Engineer: The target is a putative redox protein from Lachnospiraceae bacterium JC7, possibly just one domain of it, and the binder is a nanobody.

Target sequence: MESVKDIDVRGLSCPEPVMITTMALKKYKGQALRVIASEAHVSTNVQKLLKKNNIAFELSNESNDYVISFTA

Starting nanobody: QVQLVESGGGLVQAGDSLRLSCAASGLTYIPDLMGWFRQAPGREREFVASIDDSGRPDYGTDSVKGRFAISRDNAKNTMYLQMNSLKPEDTAVYYCAAIRFSPSGRVSSYWGQGTQVTVSS

Folding the sequences together gives this model.
Amino acid sequence: MESVKDIDVRGLSCPEPVMITTMALKKYKGQALRVIASEAHVSTNVQKLLKKNNIAFELSNESNDYVISFTA
Amino acid sequence: QVQLVESGGGLVQAGDSLRLSCAASGLTYIPDLMGWFRQAPGREREFVASIDDSGRPDYGTDSVKGRFAISRDNAKNTMYLQMNSLKPEDTAVYYCAAIRFSPSGRVSSYWGQGTQVTVSS
Repeated sequence: MESVKDIDVRGLSCPEPVMITTMALKKYKGQALRVIASEAHVSTNVQKLLKKNNIAFELSNESNDYVISFTA
Repeated sequence: QVQLVESGGGLVQAGDSLRLSCAASGLTYIPDLMGWFRQAPGREREFVASIDDSGRPDYGTDSVKGRFAISRDNAKNTMYLQMNSLKPEDTAVYYCAAIRFSPSGRVSSYWGQGTQVTVSS
């Protein structure tokens, strides 16, 4: 069974989180991923990327972090 | 210290070819992904191509696919982008990146400073 893969982009500056997520979508196609961000604008930009790629996601908060969950 | 240095950019005519190189130094591991992004003036940085540690490539758009070929030499930690049939719309600064996804989810990322590619009509 494949487990959910965490992609921790906390502490990274734009545009790195979106570019990293773009590459992760290619490498881990079909896998459950969680992008973990500490800042609202990073979360928003990752969500925009996912919408552009027609990928459904769930947003949750964990200990002041934004967690974006989806299947690549 | 880890450094990524792009080279091979320049001014060429439409229809010409260029080969970009991205040499990574200071890495103690083979990155999970290496990739190219490009940015034209006034535009957002755009994904061009990536290659994983097994040599599997991916490309950003259909117009890049079939004209560009990405490869990597893991022994040298160097990535290449062969750009054929260049068009004026390929004009941009090309940036390379190296990414590792640890099992814990931590991301190690390194980015180059860019090399200019200019294609005149």

Where does the nanobody sit?

Analyst: On a target helix bearing Glu16, Met19, Ile20, Met23, Ala24, Lys26 and Lys27, with Tyr28 just beyond and the Lys5 to Asp8 strand alongside. Numbering is sequential along each chain, not an antibody scheme. All structures and binding outcomes here are computed, not measured.

Engineer: The starting design is the first parent, our best so far. Its CDR2 Ser54 has no steady target contact. What happens to binding in the S54D variant?

Analyst: It is predicted to stay put. Asp54 also finds no lasting partner, so the charge probably has little to act on. The parent stays.

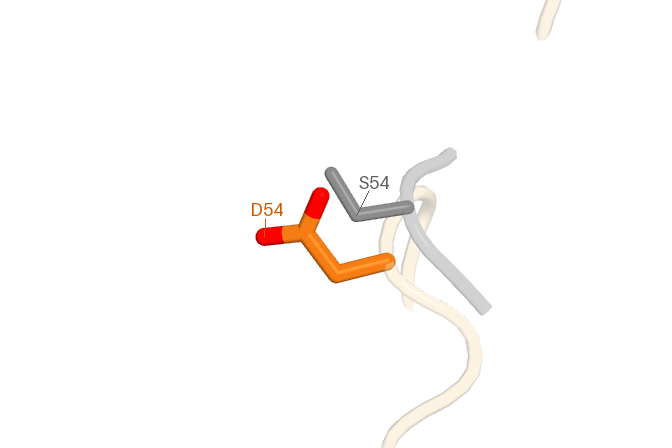
S54D, with no target residue near enough to draw; close-ups show old side chains in gray, new ones in orange and target residues in blue. Throughout, dashed lines are the polar contacts of just the one model drawn; the text counts only contacts that most of the models share.

Engineer: In CDR3, Phe101 lies against target Lys5, Ile7, Ile20, Ala24 and Tyr28, and Gly105 shares a backbone hydrogen bond with target Asp8. Would dropping F101V/G105P mean missing a better binder?

Analyst: No, drop it; predicted binding declines. The pose shifts. Val101 keeps only target Lys5 and Tyr28, adding a backbone bond to Asp6, while Pro105 bonds to target Arg10. Lost hydrophobic cover or a stiffer loop could be responsible.

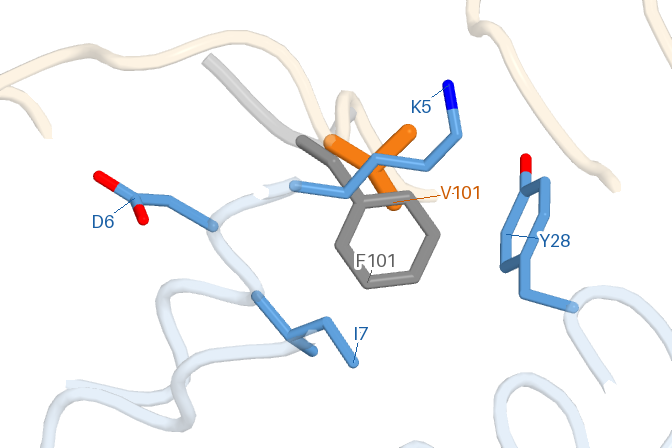
F101V near target Lys5, Asp6, Ile7 and Tyr28, with the old binder laid onto the new pose.

Engineer: CDR2 Asp58 rests on target Lys26, and CDR3 Val107 on target Ile7 and Ile20. Is D58Y/V107Y harmful or helpful?

Analyst: Very harmful, in the prediction. No reliable pose emerges, so there are no contacts to interpret. Either bulky ring might crowd the interface.

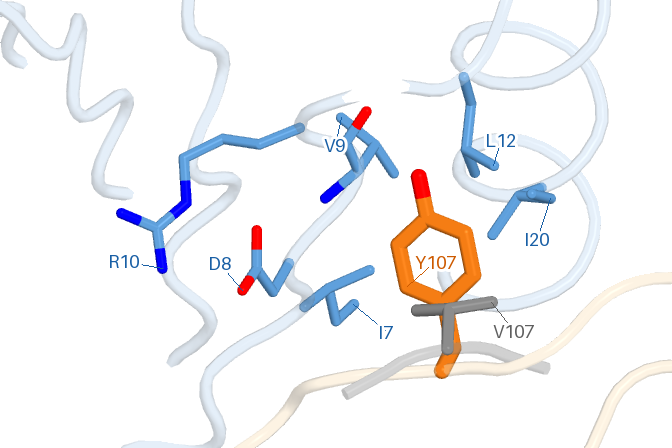
V107Y laid onto the parent's pose, near target Ile7, Asp8, Arg10 and Ile20.

Engineer: CDR1 Leu33 touches target Met23 and Lys27, while CDR2 Pro57 has no regular contact. Tell me plainly whether L33A/P57T helps or harms binding.

Analyst: It is predicted to help, and becomes the parent. Ala33 only grazes target Met23 and Thr57 has no steady partner, but CDR2 engages more. Its Asp52 meets target Lys27, Arg56 bonds to that lysine's backbone, and Asp58 forms a salt bridge with target Lys26. Extra room or a freer backbone may let the loop settle; neither edit is isolated.

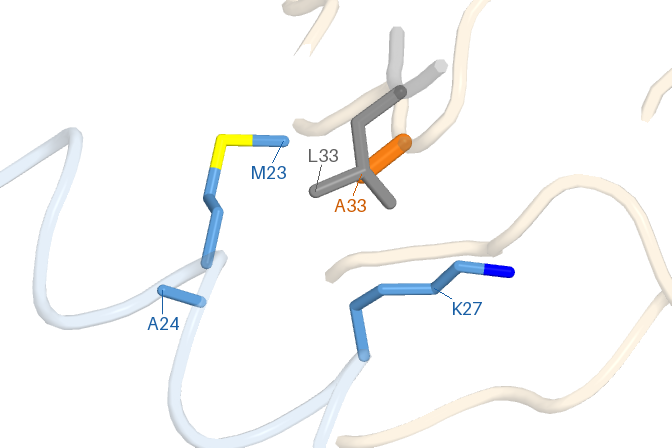
L33A near target Met23, Ala24 and Lys27.

Engineer: CDR3 Ile99 covers target Ile20 and Met23. Phe101 retains its packing and has a backbone bond to target Lys5. What does I99V/F101P do?

Analyst: It greatly weakens predicted binding. The pose shifts, Val99 keeps only target Ile20, and Pro101 just brushes target Tyr28. Binder Ser102 and Gly105 lose their bonds to the strand. Smaller side chains and proline's constrained backbone plausibly unseat CDR3.

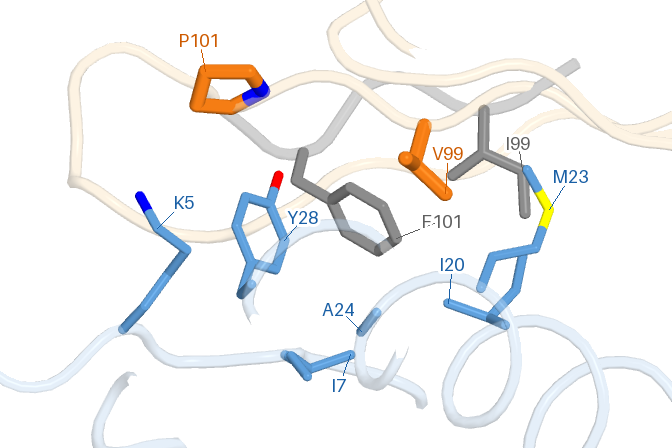
I99V/F101P near target Lys5, Ile7, Ile20, Met23, Ala24 and Tyr28.

Engineer: In this parent, Val107 sits on target Ile20. Report the expected outcome of V107I.

Analyst: Binding is likely impaired. Ile107 lies against target Ile7 and Tyr28 and makes a backbone bond to Asp6, but binder Phe101 loses target Ile7, Ile20 and Ala24. In this setting, the two side chains may compete for space.

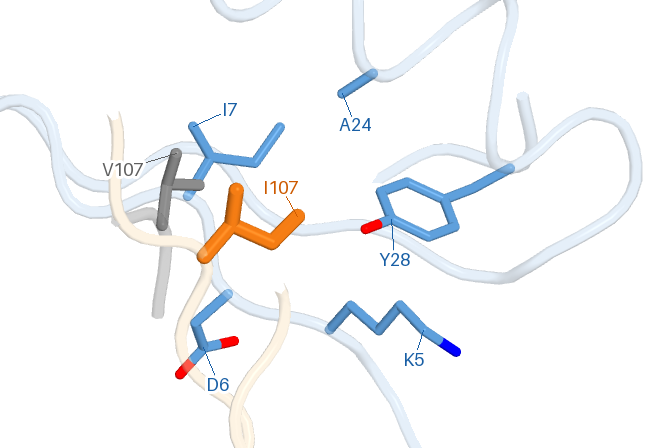
V107I near target Lys5, Asp6, Ile7, Ala24 and Tyr28, with the old binder laid onto the new pose.

Engineer: Arg56 bonds to the backbone of target Lys27, and CDR3 Ser109 skims target Glu16 and Ile20. What happens with R56E/S109I?

Analyst: Binding is expected to fall sharply. Glu56 hardly reaches target Lys26, and binder Asp52 leaves Lys27, although Ile109 settles on target Ile20. The lost arginine bond and the bulk at 109 are both possible causes.

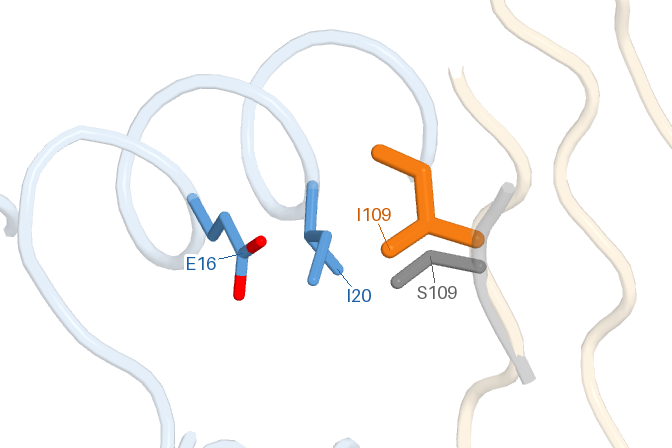
S109I near target Glu16 and Ile20.

Engineer: CDR1 Asp32 lightly touches target Lys27 and Tyr28, and Ala97, at the base of CDR3, has no steady contact. Would skipping D32Y/A97V cost us a better binder?

Analyst: No, predicted binding is far worse, with no dependable pose. Removing an acid near a lysine or crowding the loop's base might matter, but that is conjecture.

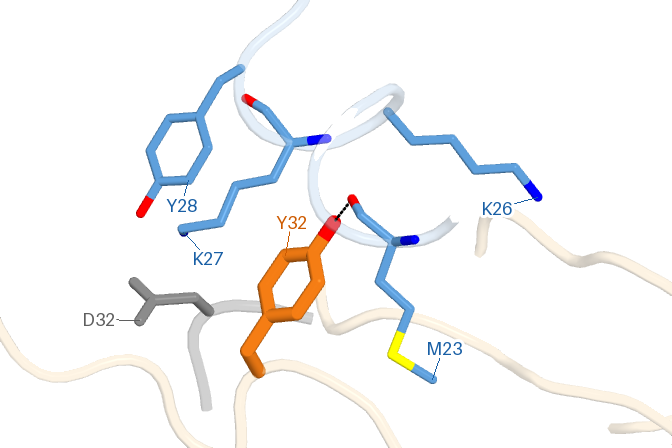
D32Y near target Met23, Lys26, Lys27 and Tyr28.

Engineer: Back to Ser109, with its faint contacts to target Glu16 and Ile20. Is S109G harmful or helpful?

Analyst: Helpful, by prediction, so it is carried forward. Gly109 only grazes target Ile20, while binder Asp32 gains packing on target Lys27 and Tyr28 and a hydrogen bond to Tyr28. Binder Arg56 and Asp58 lose their bonds to the lysines, and Phe101 leaves target Ile7. The contacts don't clearly explain the gain; glycine may give CDR3 room to reseat.

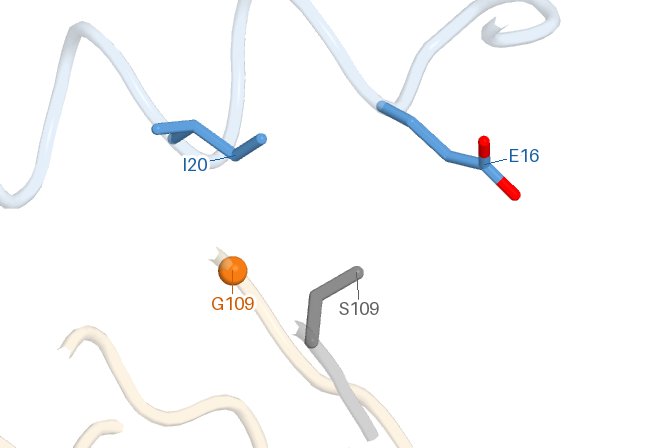
S109G near target Glu16 and Ile20.

Engineer: Phe101 now rests only on target Lys5. Val107 touches target Lys5, Ile7 and Tyr28, with a backbone bond to Asp6. Does F101L/V107I help or harm?

Analyst: It helps predicted binding and becomes the parent. Leu101 reaches target Tyr28 as well as Lys5, Ile107 keeps valine's contacts, and binder Arg56 bonds to the backbone of target Lys26. V107I fared worse alone, but in a parent with Phe101 and Ser109. The smaller leucine or the already rearranged loop may accommodate it here.

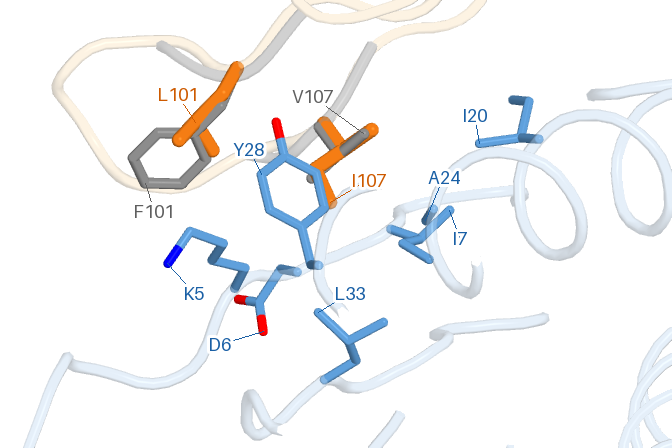
F101L/V107I near target Lys5, Asp6, Ile7, Ile20, Ala24 and Tyr28.

Engineer: Leu101 touches target Lys5 and Tyr28, and Gly105 has a backbone bond to target Asp6. What does L101F/G105F do?

Analyst: It weakens modelled binding. Phe105 keeps the bond and adds target Ser3, but Phe101 lacks the Tyr28 contact. That is consistent with leucine suiting this loop, though losing glycine's flexibility could also contribute.

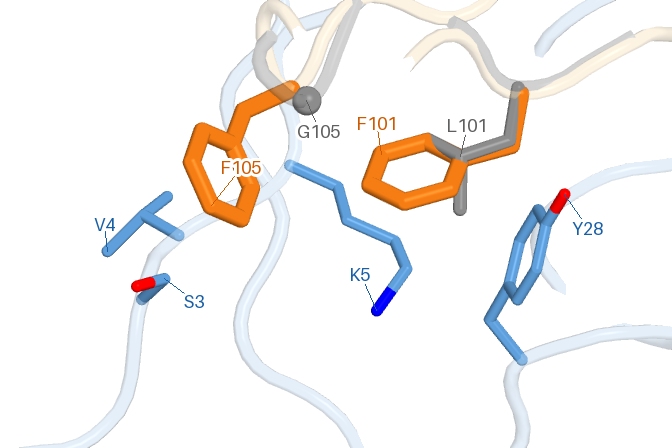
L101F/G105F near target Ser3, Val4, Lys5 and Tyr28.

Engineer: Gly109 makes only glancing contact with target Ile20. What is the expected outcome of G109I?

Analyst: Binding is likely much impaired. Ile109 meets target Glu16 and Ile20, but binder Trp111 loses its hydrogen bond to Glu16 and its packing on Ile20, and Ile99 loses target Ala24. Bulk here seems to displace more useful neighbors, which fits glycine's advantage over serine.

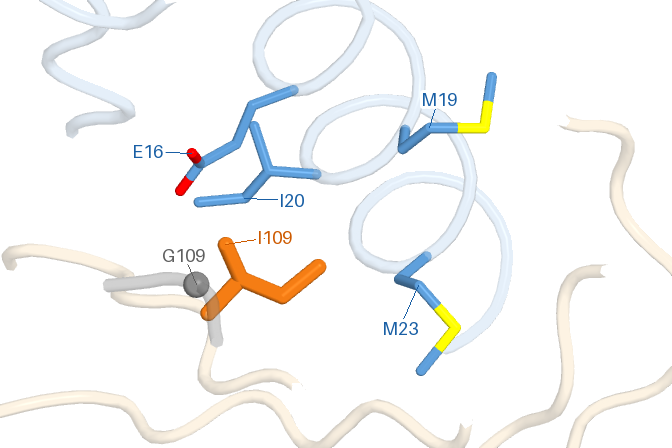
G109I near target Glu16, Met19, Ile20 and Met23.

Engineer: CDR1 Gly35 just brushes target Met23, while Ile99 spans target Ile20, Met23 and Ala24. What happens with G35W/I99Y?

Analyst: Predicted binding drops steeply. Trp35 covers target Glu16, Met19 and Met23, and Tyr99 hydrogen-bonds to Glu16 while touching Ile20 and Met23. But the pose shifts, and framework Phe37 loses target Thr22 and Met23. The rings probably take more room than this spot offers.

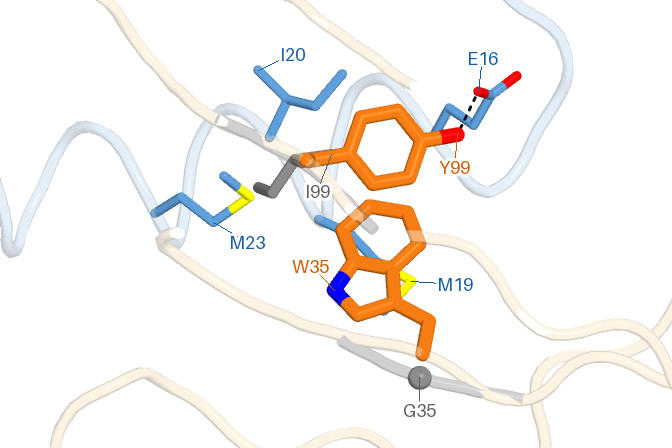
G35W/I99Y near target Glu16, Met19, Ile20 and Met23, with the old binder laid onto the new pose.

Engineer: I99W alone replaces that same isoleucine on target Ile20, Met23 and Ala24. Would leaving it out mean missing a better binder?

Analyst: No, expected binding declines greatly. The nanobody takes a different pose, with Trp99 bonding to target Glu16 and lying on Met19 and Met23. Tryptophan apparently cannot fit where isoleucine sits.

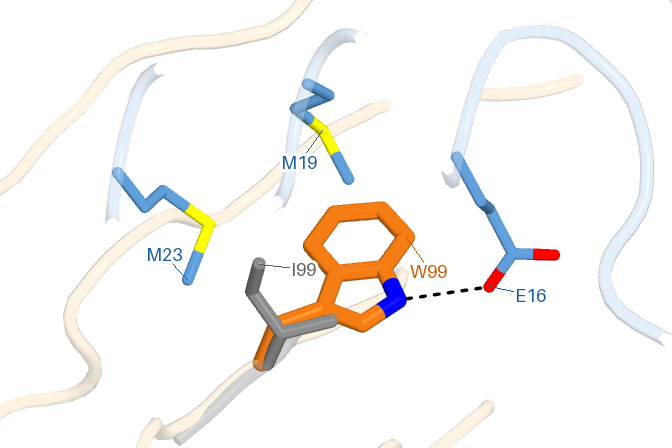
I99W near target Glu16, Met19 and Met23, with the old binder laid onto the new pose.

Engineer: Gly35 and Ile99 again, both beside target Met23. Is G35D/I99M harmful or helpful?

Analyst: Strongly harmful, as modelled. Asp35 presses on target Met23, and Met99 trades target Ile20 for Lys27 and Tyr28. Binder Asp32 and Arg56 lose their hydrogen bonds. Burying a charge against methionine could be costly, as could uncovering Ile20.

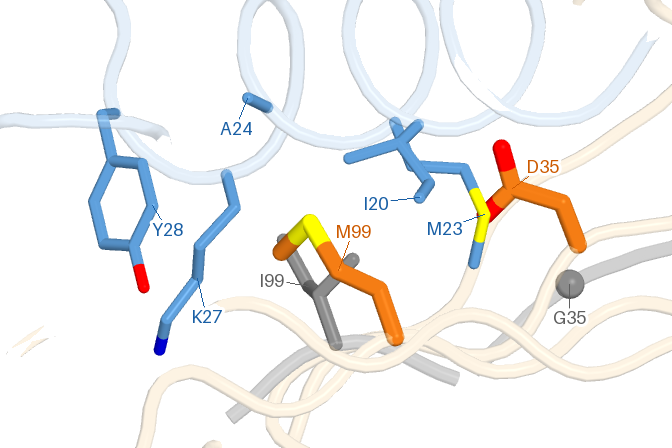
G35D/I99M near target Ile20, Met23, Ala24, Lys27 and Tyr28.

Engineer: CDR3 Ala98 grazes target Met23, next to Ile99 on its helix patch. Does A98D/I99L help or harm?

Analyst: It harms predicted binding severely. Asp98 still scarcely touches the target, and Leu99 swaps target Ile20 for Tyr28. Leucine's different branching or a poorly accommodated charge may be the cause.

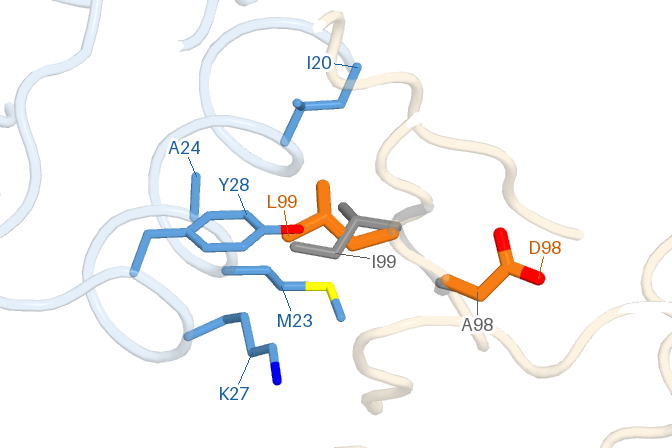
A98D/I99L near target Ile20, Met23, Ala24, Lys27 and Tyr28.

Engineer: Which design is best overall?

Analyst: The one carrying L33A/P57T/F101L/V107I/S109G. It has a confidently modelled interface and is predicted to bind far better than the start.

Its sequence: QVQLVESGGGLVQAGDSLRLSCAASGLTYIPDAMGWFRQAPGREREFVASIDDSGRTDYGTDSVKGRFAISRDNAKNTMYLQMNSLKPEDTAVYYCAAIRLSPSGRISGYWGQGTQVTVSS

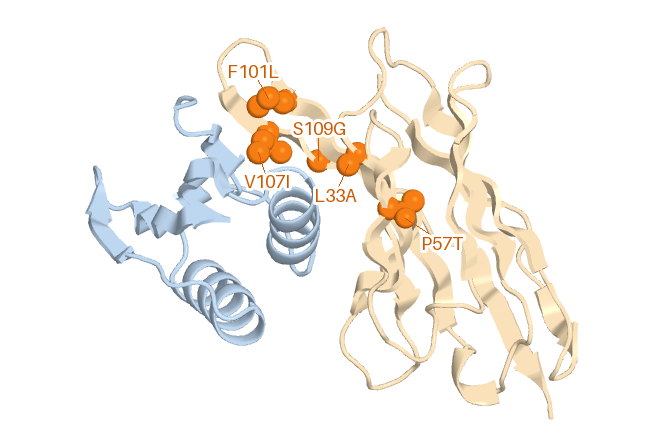
The whole final complex, with the target pale blue, the binder pale orange and side chains that differ from the start as orange spheres.

Engineer: What does this target want from a binder?

Analyst: The predictions favor hydrophobic cover on the helix. Binder Ile99 lies over target Ile20, Met23 and Ala24, flanked by framework Phe37, Phe47 and Trp111, which also bonds to target Glu16. Every design replacing Ile99 fares far worse, though only tryptophan appears without a second edit.

Beside the target strand, they favor aliphatic Leu101 and Ile107 together against Lys5 and Tyr28, with backbone bonds from binder Gly105 and Ile107 to Asp6, and Arg106 pairing with Asp8. At the helix's end, the best model uses polar partners: binder Asp52 and Asp53 for target Lys27, Arg56 for the Lys26 backbone, and Asp32 for Tyr28.

They also favor glycine at binder position 109, and Ala33 together with Thr57. Avoid bulk at 99 and 109 and, more tentatively, prolines in CDR3 and large or charged residues at 35. A side chain's new contacts can come at the expense of its neighbors' fit.